Q: What chemical problem does this site on the bacterial DUF2087 domain-containing protein pose?

A: A loop places a greasy phenylalanine among acidic residues, beside helices with both polar and nonpolar side chains. A binder has to cover hydrophobic surface while leaving charged groups with partners or water. The structures and outcomes here are all predicted, not measured.

Q: The target sequence is: MSELIDEFDGILRWPKKRSDKEIVVQWLSTKFDFDKKYSESEVNEIINQHHSFADIALLRRELISRKYMLRKDDGSQYWKIDQ
The starting antibody Fv, numbered sequentially along each chain, is: VH: EVQLVQSGAEVKKPGASVKVSCKASGYTFTDHAIYWVRQAPGQGLEWIGEIYPKSGISNFNEKFKSRATLTVDTSTSTAYLELSSLRSEDTAVYYCARLYKRAYWGQGTLVTVSS VL: DIQMTQSPSSLSASVGDRVTITCKASQNIHFFLAWFQQKPGKAPKGLIRSASTLDSGVPSRFSGSGSGTDFTLTISSLQPEDFATYYCQQSFSYPLTFGQGTKVEIK

This is the structural model for those sequences.
Amino acid sequence: MSELIDEFDGILRWPKKRSDKEIVVQWLSTKFDFDKKYSESEVNEIINQHHSFADIALLRRELISRKYMLRKDDGSQYWKIDQ
Amino acid sequence: EVQLVQSGAEVKKPGASVKVSCKASGYTFTDHAIYWVRQAPGQGLEWIGEIYPKSGISNFNEKFKSRATLTVDTSTSTAYLELSSLRSEDTAVYYCARLYKRAYWGQGTLVTVSS
Amino acid sequence: DIQMTQSPSSLSASVGDRVTITCKASQNIHFFLAWFQQKPGKAPKGLIRSASTLDSGVPSRFSGSGSGTDFTLTISSLQPEDFATYYCQQSFSYPLTFGQGTKVEIK
Repeated sequence: MSELIDEFDGILRWPKKRSDKEIVVQWLSTKFDFDKKYSESEVNEIINQHHSFADIALLRRELISRKYMLRKDDGSQYWKIDQ
Repeated sequence: EVQLVQSGAEVKKPGASVKVSCKASGYTFTDHAIYWVRQAPGQGLEWIGEIYPKSGISNFNEKFKSRATLTVDTSTSTAYLELSSLRSEDTAVYYCARLYKRAYWGQGTLVTVSS
Repeated sequence: DIQMTQSPSSLSASVGDRVTITCKASQNIHFFLAWFQQKPGKAPKGLIRSASTLDSGVPSRFSGSGSGTDFTLTISSLQPEDFATYYCQQSFSYPLTFGQGTKVEIK
């Protein structure tokens, strides 16, 4: 697990195992505040600060598809949901 | 040679505010979060919050959310903690830290709140 | 909030002893646990991150183990400079929380 993520360095690589993918995306979701609305650029900055393999778009899609966050259809606003 | 250098000790009366500075050097300031932690005399460590200097986004311990403000000045590589409506139980050493990879801590700032 | 409970609260040991400190989380934090050392009058110092990864420059007599809810810091052969208070800290979810500390006293 320390080969995949360090809580202060971020996600070091995208895992192969499905269960590991769940853990790293769950951890990434904790970096967002429930009471805040985010622009896509703000979401991208938080993701960028929490991973090192240069794939912001992947992680942004994973947050949405796993239902940690929702967004408007045009991508103008993101927010965390309790799930 | 990462360094975090904090402002000096302060004595405040109840109800006042305090602003503690944390000047970073030896790394690219905007790349990493600054964490704020306090320690009351003889007590353990308590997380106050963290700030991401590039975006200015802050996350707080709910206990402090209504009284604490975290800011940065990227031109001077300095982070700030402001705590308002001080009470005697806010007497503590306040630390800033960069925990990315190897942890670096400021030397601490004693804030004393007394009448 | 995730509660972090350390045991023991304090201990006394001799130079050369094996010392074990435990930290229990109130819910699953996977491996998102760090250990810090603090000497009187000084800022904390990072020892271990991600449950078992030694910070740079930390002596190899320090080791961390565990995952989920139960974690252990071990000092394999206690040295005089290891007199300090040790804290665990979880970083899995906000608020980040510390254990109450374990004071290690050298006889």

VH Y100, in CDR-H3, rests against target D9. Does the Y100H variant hold on more tightly?

A: Seemingly not; its predicted grip stays similar. Histidine keeps the contact and adds a hydrogen bond to D9, but VL F92 loses one to target T30, which may offset it. The starting design remains the template.

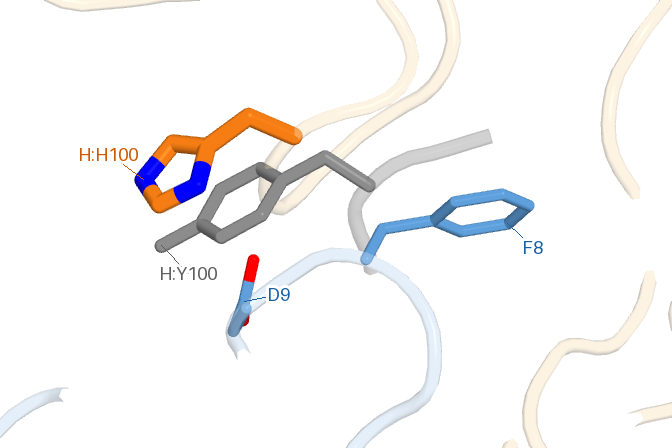
VH Y100H beside target F8 and D9, with the old side chain gray, the new one orange and target residues blue. In every panel, a dashed line is a polar contact in that particular model; the discussion ignores those that don't recur across predictions.

Q: VL Y94, in CDR-L3, lies against target K31. Does Y94T make the binder stick better?

A: No, predicted binding stays roughly where it was. Threonine only grazes target T30, while VH N59 picks up the backbone of target K31, perhaps compensating. Tyrosine stays.

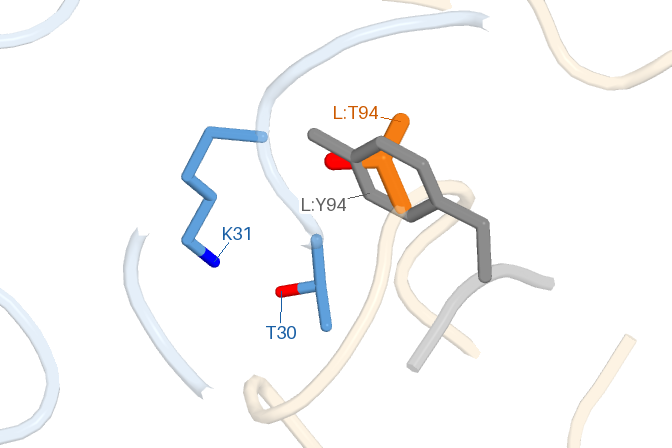
VL Y94T near target T30 and K31.

Q: VL S91, in CDR-L3, touches target E7. Is S91R beneficial?

A: No, it is predicted to be detrimental. Arginine reaches target E7, F8 and the K31 backbone, but VL R49 and S50 lose polar links to the acidic loop. Its bulk probably unsettles its neighbors, and it is dropped.

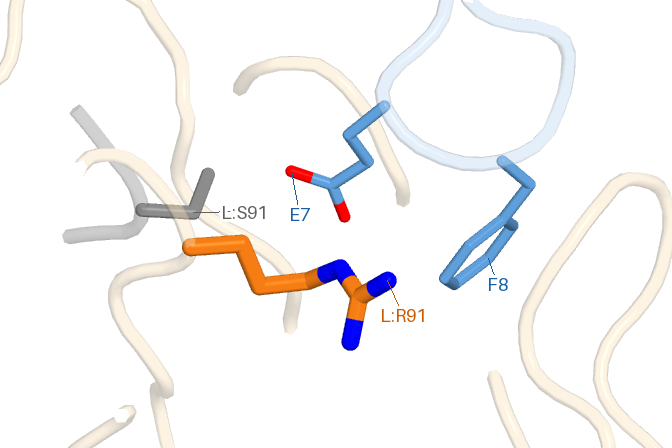
VL S91R with target E7 and F8.

Q: VL A34, in CDR-L1, contacts target F8. Has binding improved with A34R?

A: No, computed binding is on a par. Arginine still meets F8. VH K101 gains a salt bridge to target D9 while VH L99 loses F8, apparently an even trade. The template is unchanged.

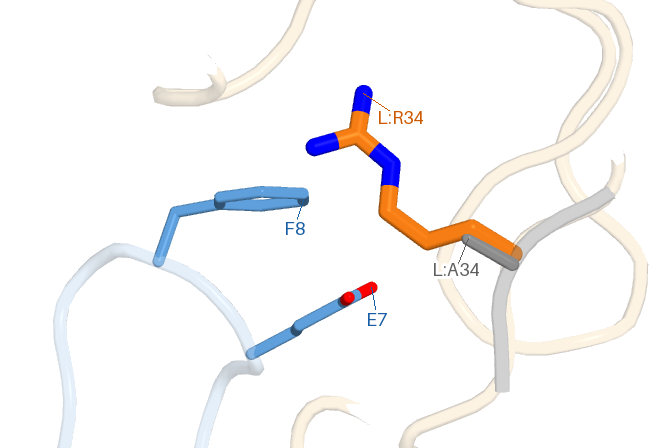
VL A34R by target E7 and F8, with the old binder laid onto the new pose.

Q: VH Y52 touches target Q49 and H50. VL framework R49 contacts target F8 and forms salt bridges with D6 and D9. VL F92 lies on target Q26 and W27, its backbone bonding to T30. Do VH Y52L, VL R49H and VL F92V together improve or spoil binding?

A: They are predicted to spoil it badly, and no reliable pose emerges. Losing two aromatic rings and a charge may be too much at once, but no single mutation can be blamed. None is kept.

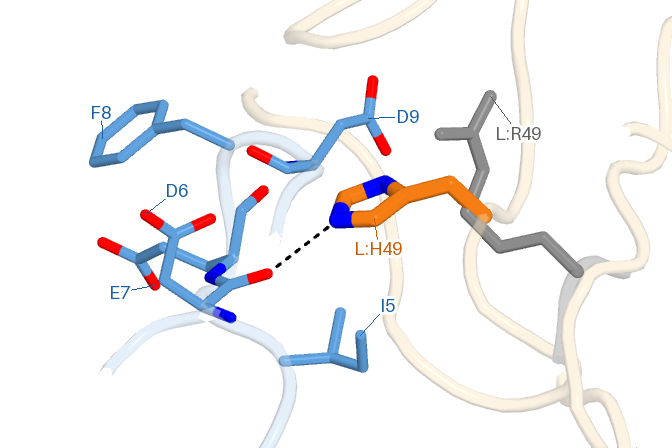
The VL R49H position beside target I5 through D9.

Q: VH I57, in CDR-H2, touches target E42 and I46; VH Y100 meets D9; VL F31, in CDR-L1, covers M1 and I5. What should VH I57H, VH Y100W and VL F31W do together?

A: They are expected to diminish binding. VH W100 hydrogen-bonds to target D9 and VL W31 also reaches I23, but VH H57 retains only I46, and VH K65 loses its salt bridge to D35. The effects cannot be separated, and the set is dropped.

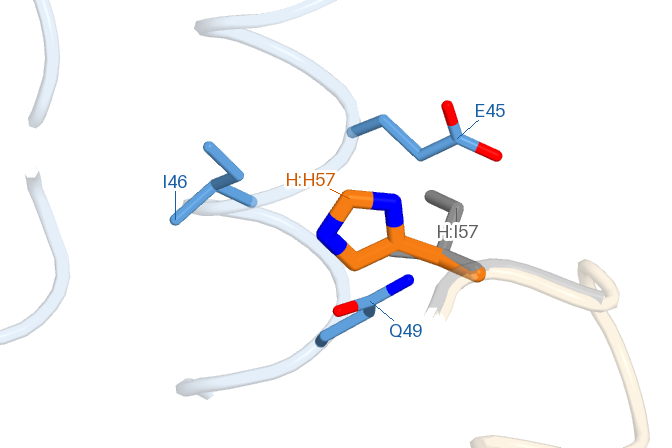
VH I57H near target E45, I46 and Q49, with the old binder laid onto the new pose.

Q: Does VH I57V alone, at that contact with target E42 and I46, hold more tightly?

A: Seemingly not; the predicted grip loosens. Valine keeps E42 but loses I46, and the VH K65 bridge to target D35 goes again. Isoleucine's extra carbon probably helps cover the helix, so it stays.

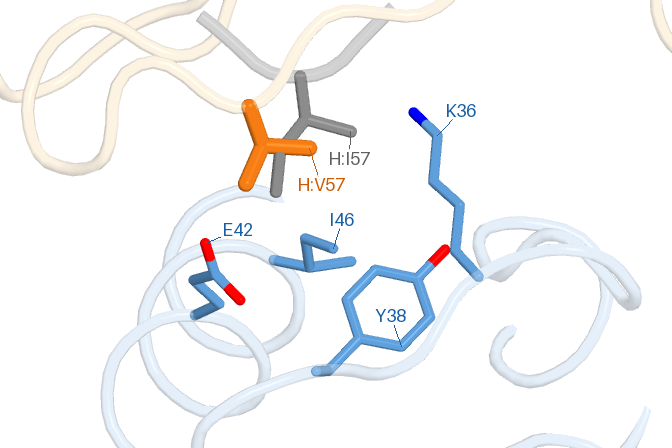
VH I57V among target Y38, E42 and I46.

Q: VH N59, in CDR-H2, only brushes target K31 and D33. Does N59V stick better?

A: No, modelled binding stays about level. Valine merely skims K31, probably too short to make a useful contact. It is not kept.

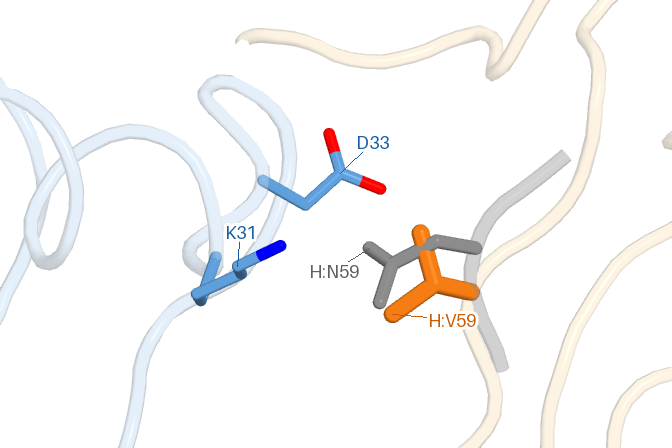
VH N59V near target K31 and D33.

Q: VH A33, in CDR-H1, has no lasting contact with the target. Is A33H beneficial?

A: Yes, the predicted benefit is large. Histidine settles against target D9, with a backbone hydrogen bond. The pose shifts: VH H32 also bonds to D9, and VH Y35 to the backbone of target F8, while some CDR-H2 contacts go. Recruiting CDR-H1 to the loop likely explains the gain. This becomes the template.

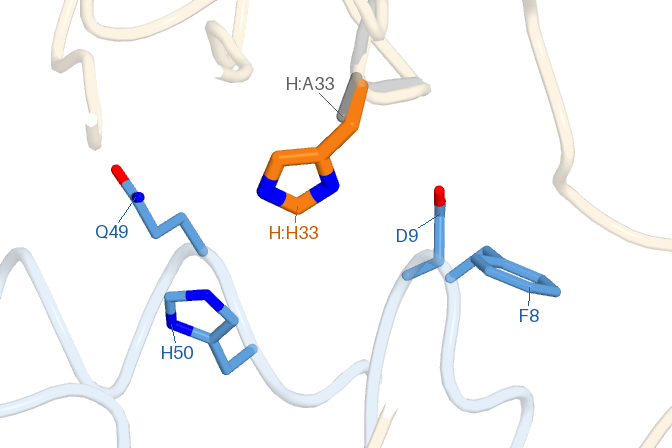
VH A33H with target F8, D9, Q49 and H50, the old binder laid onto the new pose.

Q: Now VH H33 holds target D9, VH Y52 touches Q49, and VH Y100 meets D6 and D9. Has binding improved with H33N, Y52Q and Y100R combined?

A: No, predicted binding has declined sharply. VH Q52 keeps target Q49, and VH R100 touches D9 without a salt bridge. VH N33 and H32 both lose D9, a plausible cause, though none of these mutations is isolated. The template stands.

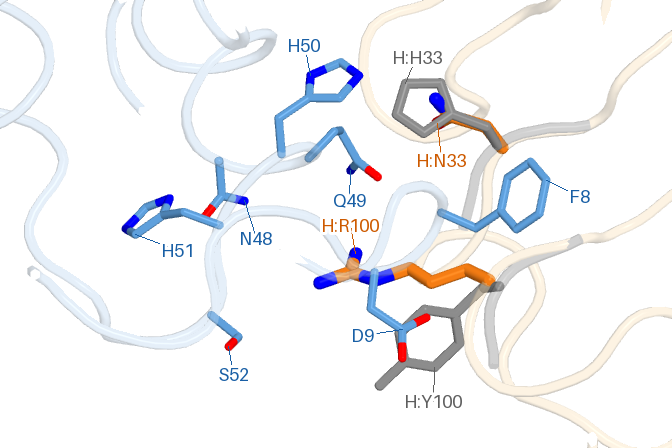
VH Y100R and H33N near target F8, D9 and Q49, with the old binder laid onto the new pose.

Q: VH D31 grazes target D9, VL R49 forms a salt bridge with D6 and touches F8, and VL S93 brushes T30. Do VH D31E, VL R49T and VL S93L improve or spoil binding?

A: Together they are predicted to improve it. VH E31 and VL T49 hardly reach the target, but VL L93 rests on T30 and VH H33 adds a hydrogen bond to D9. Those gains may outweigh the lost salt bridge. Credit belongs to the set, and all three enter the template.

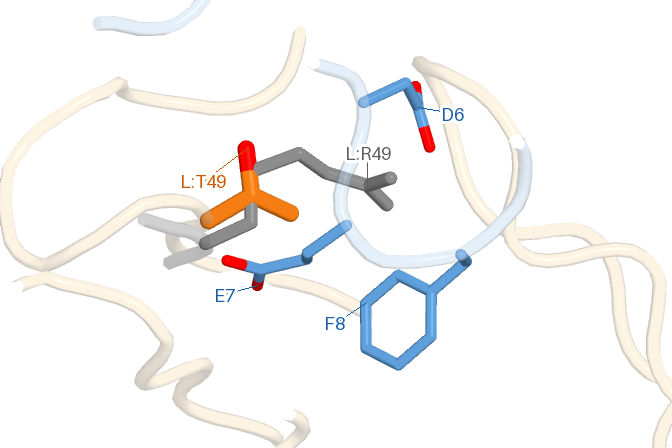
VL R49T beside target D6, E7 and F8.

Q: In this template, VL S91 touches target E7 and F8, with a backbone hydrogen bond to W27. What is expected of S91R here?

A: It is expected to diminish binding greatly. Arginine forms a salt bridge with E7, yet VL A34 and Q89 lose target F8. As before, crowding seems to cost more than the new contacts return. Serine stays.

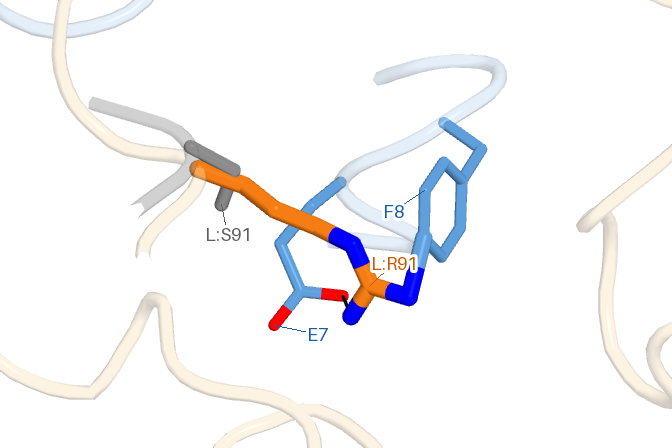
VL S91R against target E7 and F8.

Q: VH L99, in CDR-H3, lies against target F8. Does L99W hold more tightly?

A: Seemingly not; the computed grip is similar. Tryptophan covers F8 and finds no further partner, suggesting that leucine supplies enough nonpolar surface. Leucine stays.

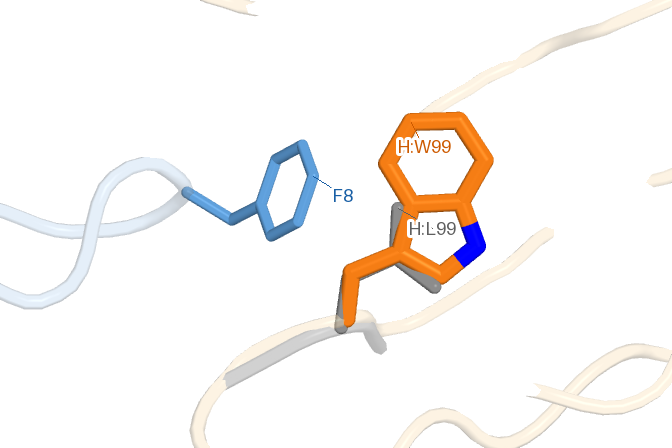
VH L99W beside target F8.

Q: And does VH L99E, at the same F8 contact, stick better?

A: No, predicted binding is much worse, with no dependable pose. A carboxylate probably suits neither the phenyl ring nor the acids around it. The mutation is dropped.

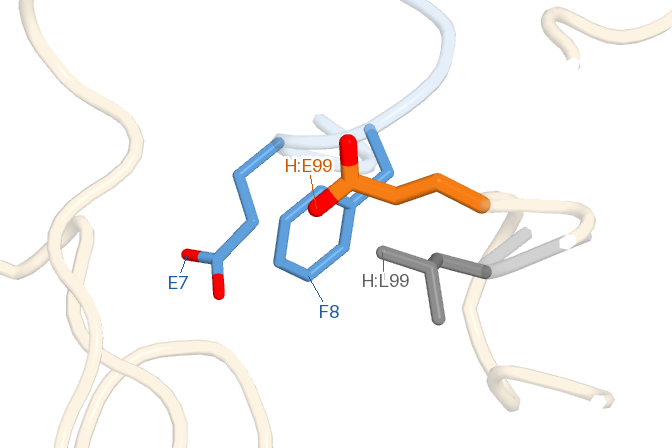
VH L99E by target E7 and F8, with the variant laid onto the earlier design's pose.

Q: VH Y35, in CDR-H1, touches target F8 and hydrogen-bonds to its backbone. Is Y35F beneficial?

A: No, it is predicted to be inconsequential. The hydrogen bond goes but the ring contact remains, so the hydroxyl seems dispensable. The template keeps tyrosine.

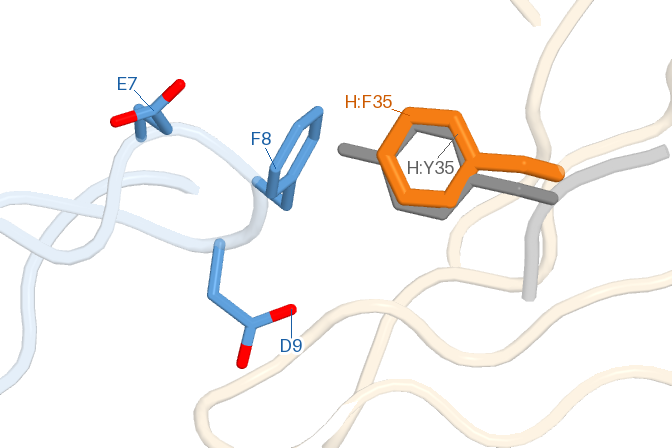
VH Y35F near target E7, F8 and D9.

Q: VH N59 now skims target K31 and Q49. Has binding improved with N59Y?

A: Yes, predicted binding has improved. Tyrosine lies against target K31 and H50 and hydrogen-bonds to the K31 backbone, although VL F92 loses its bond to T30. It seems to span a gap that asparagine, and valine in the earlier pose, could not. It joins the template.

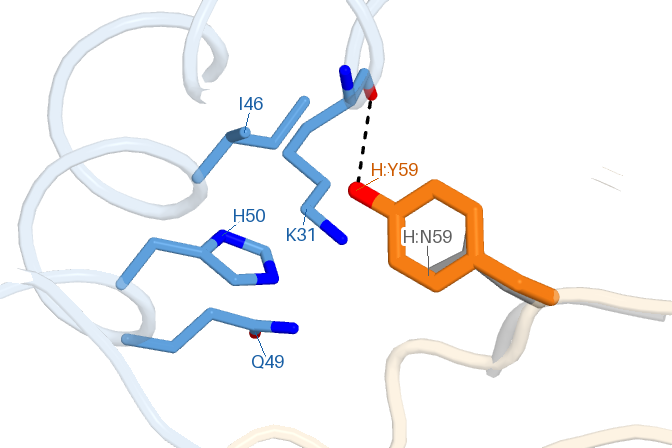
VH N59Y among target K31, I46, Q49 and H50.

Q: Which design is best overall?

A: The one carrying VH D31E, A33H and N59Y with VL R49T and S93L. It has a confidently modelled interface and is predicted to bind far better than the start.

Its sequence is: VH: EVQLVQSGAEVKKPGASVKVSCKASGYTFTEHHIYWVRQAPGQGLEWIGEIYPKSGISYFNEKFKSRATLTVDTSTSTAYLELSSLRSEDTAVYYCARLYKRAYWGQGTLVTVSS VL: DIQMTQSPSSLSASVGDRVTITCKASQNIHFFLAWFQQKPGKAPKGLITSASTLDSGVPSRFSGSGSGTDFTLTISSLQPEDFATYYCQQSFLYPLTFGQGTKVEIK

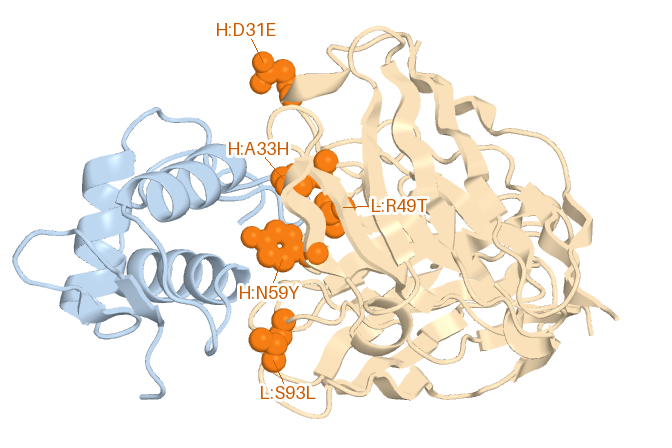
The final complex, target pale blue and binder pale orange, with side chains that differ from the start as orange spheres.

Q: What does this target want from a binder?

A: The predictions favor a close hold on its loop. Target D9 suits hydrogen-bonding partners, with histidines at VH 32 and 33. Target F8 suits nonpolar neighbors: leucine or tryptophan at VH 99 and an aromatic ring at VH 35. Target E7 is met by small polar residues, VL S50 and S91.

Around the loop, VL F31, F32 and F92 cover target I5, I23 and W27, and VL L93 meets T30. On the other side, the predictions favor tyrosine at VH 59 to reach target K31 and H50, and, in the starting pose, isoleucine over valine at VH 57.

They disfavor an acid at VH 99, arginine at VL 91, and replacing several contacting rings at once. Although the loop is acidic, no variant that adds arginine improves predicted binding, so fit appears to matter more than extra positive charge.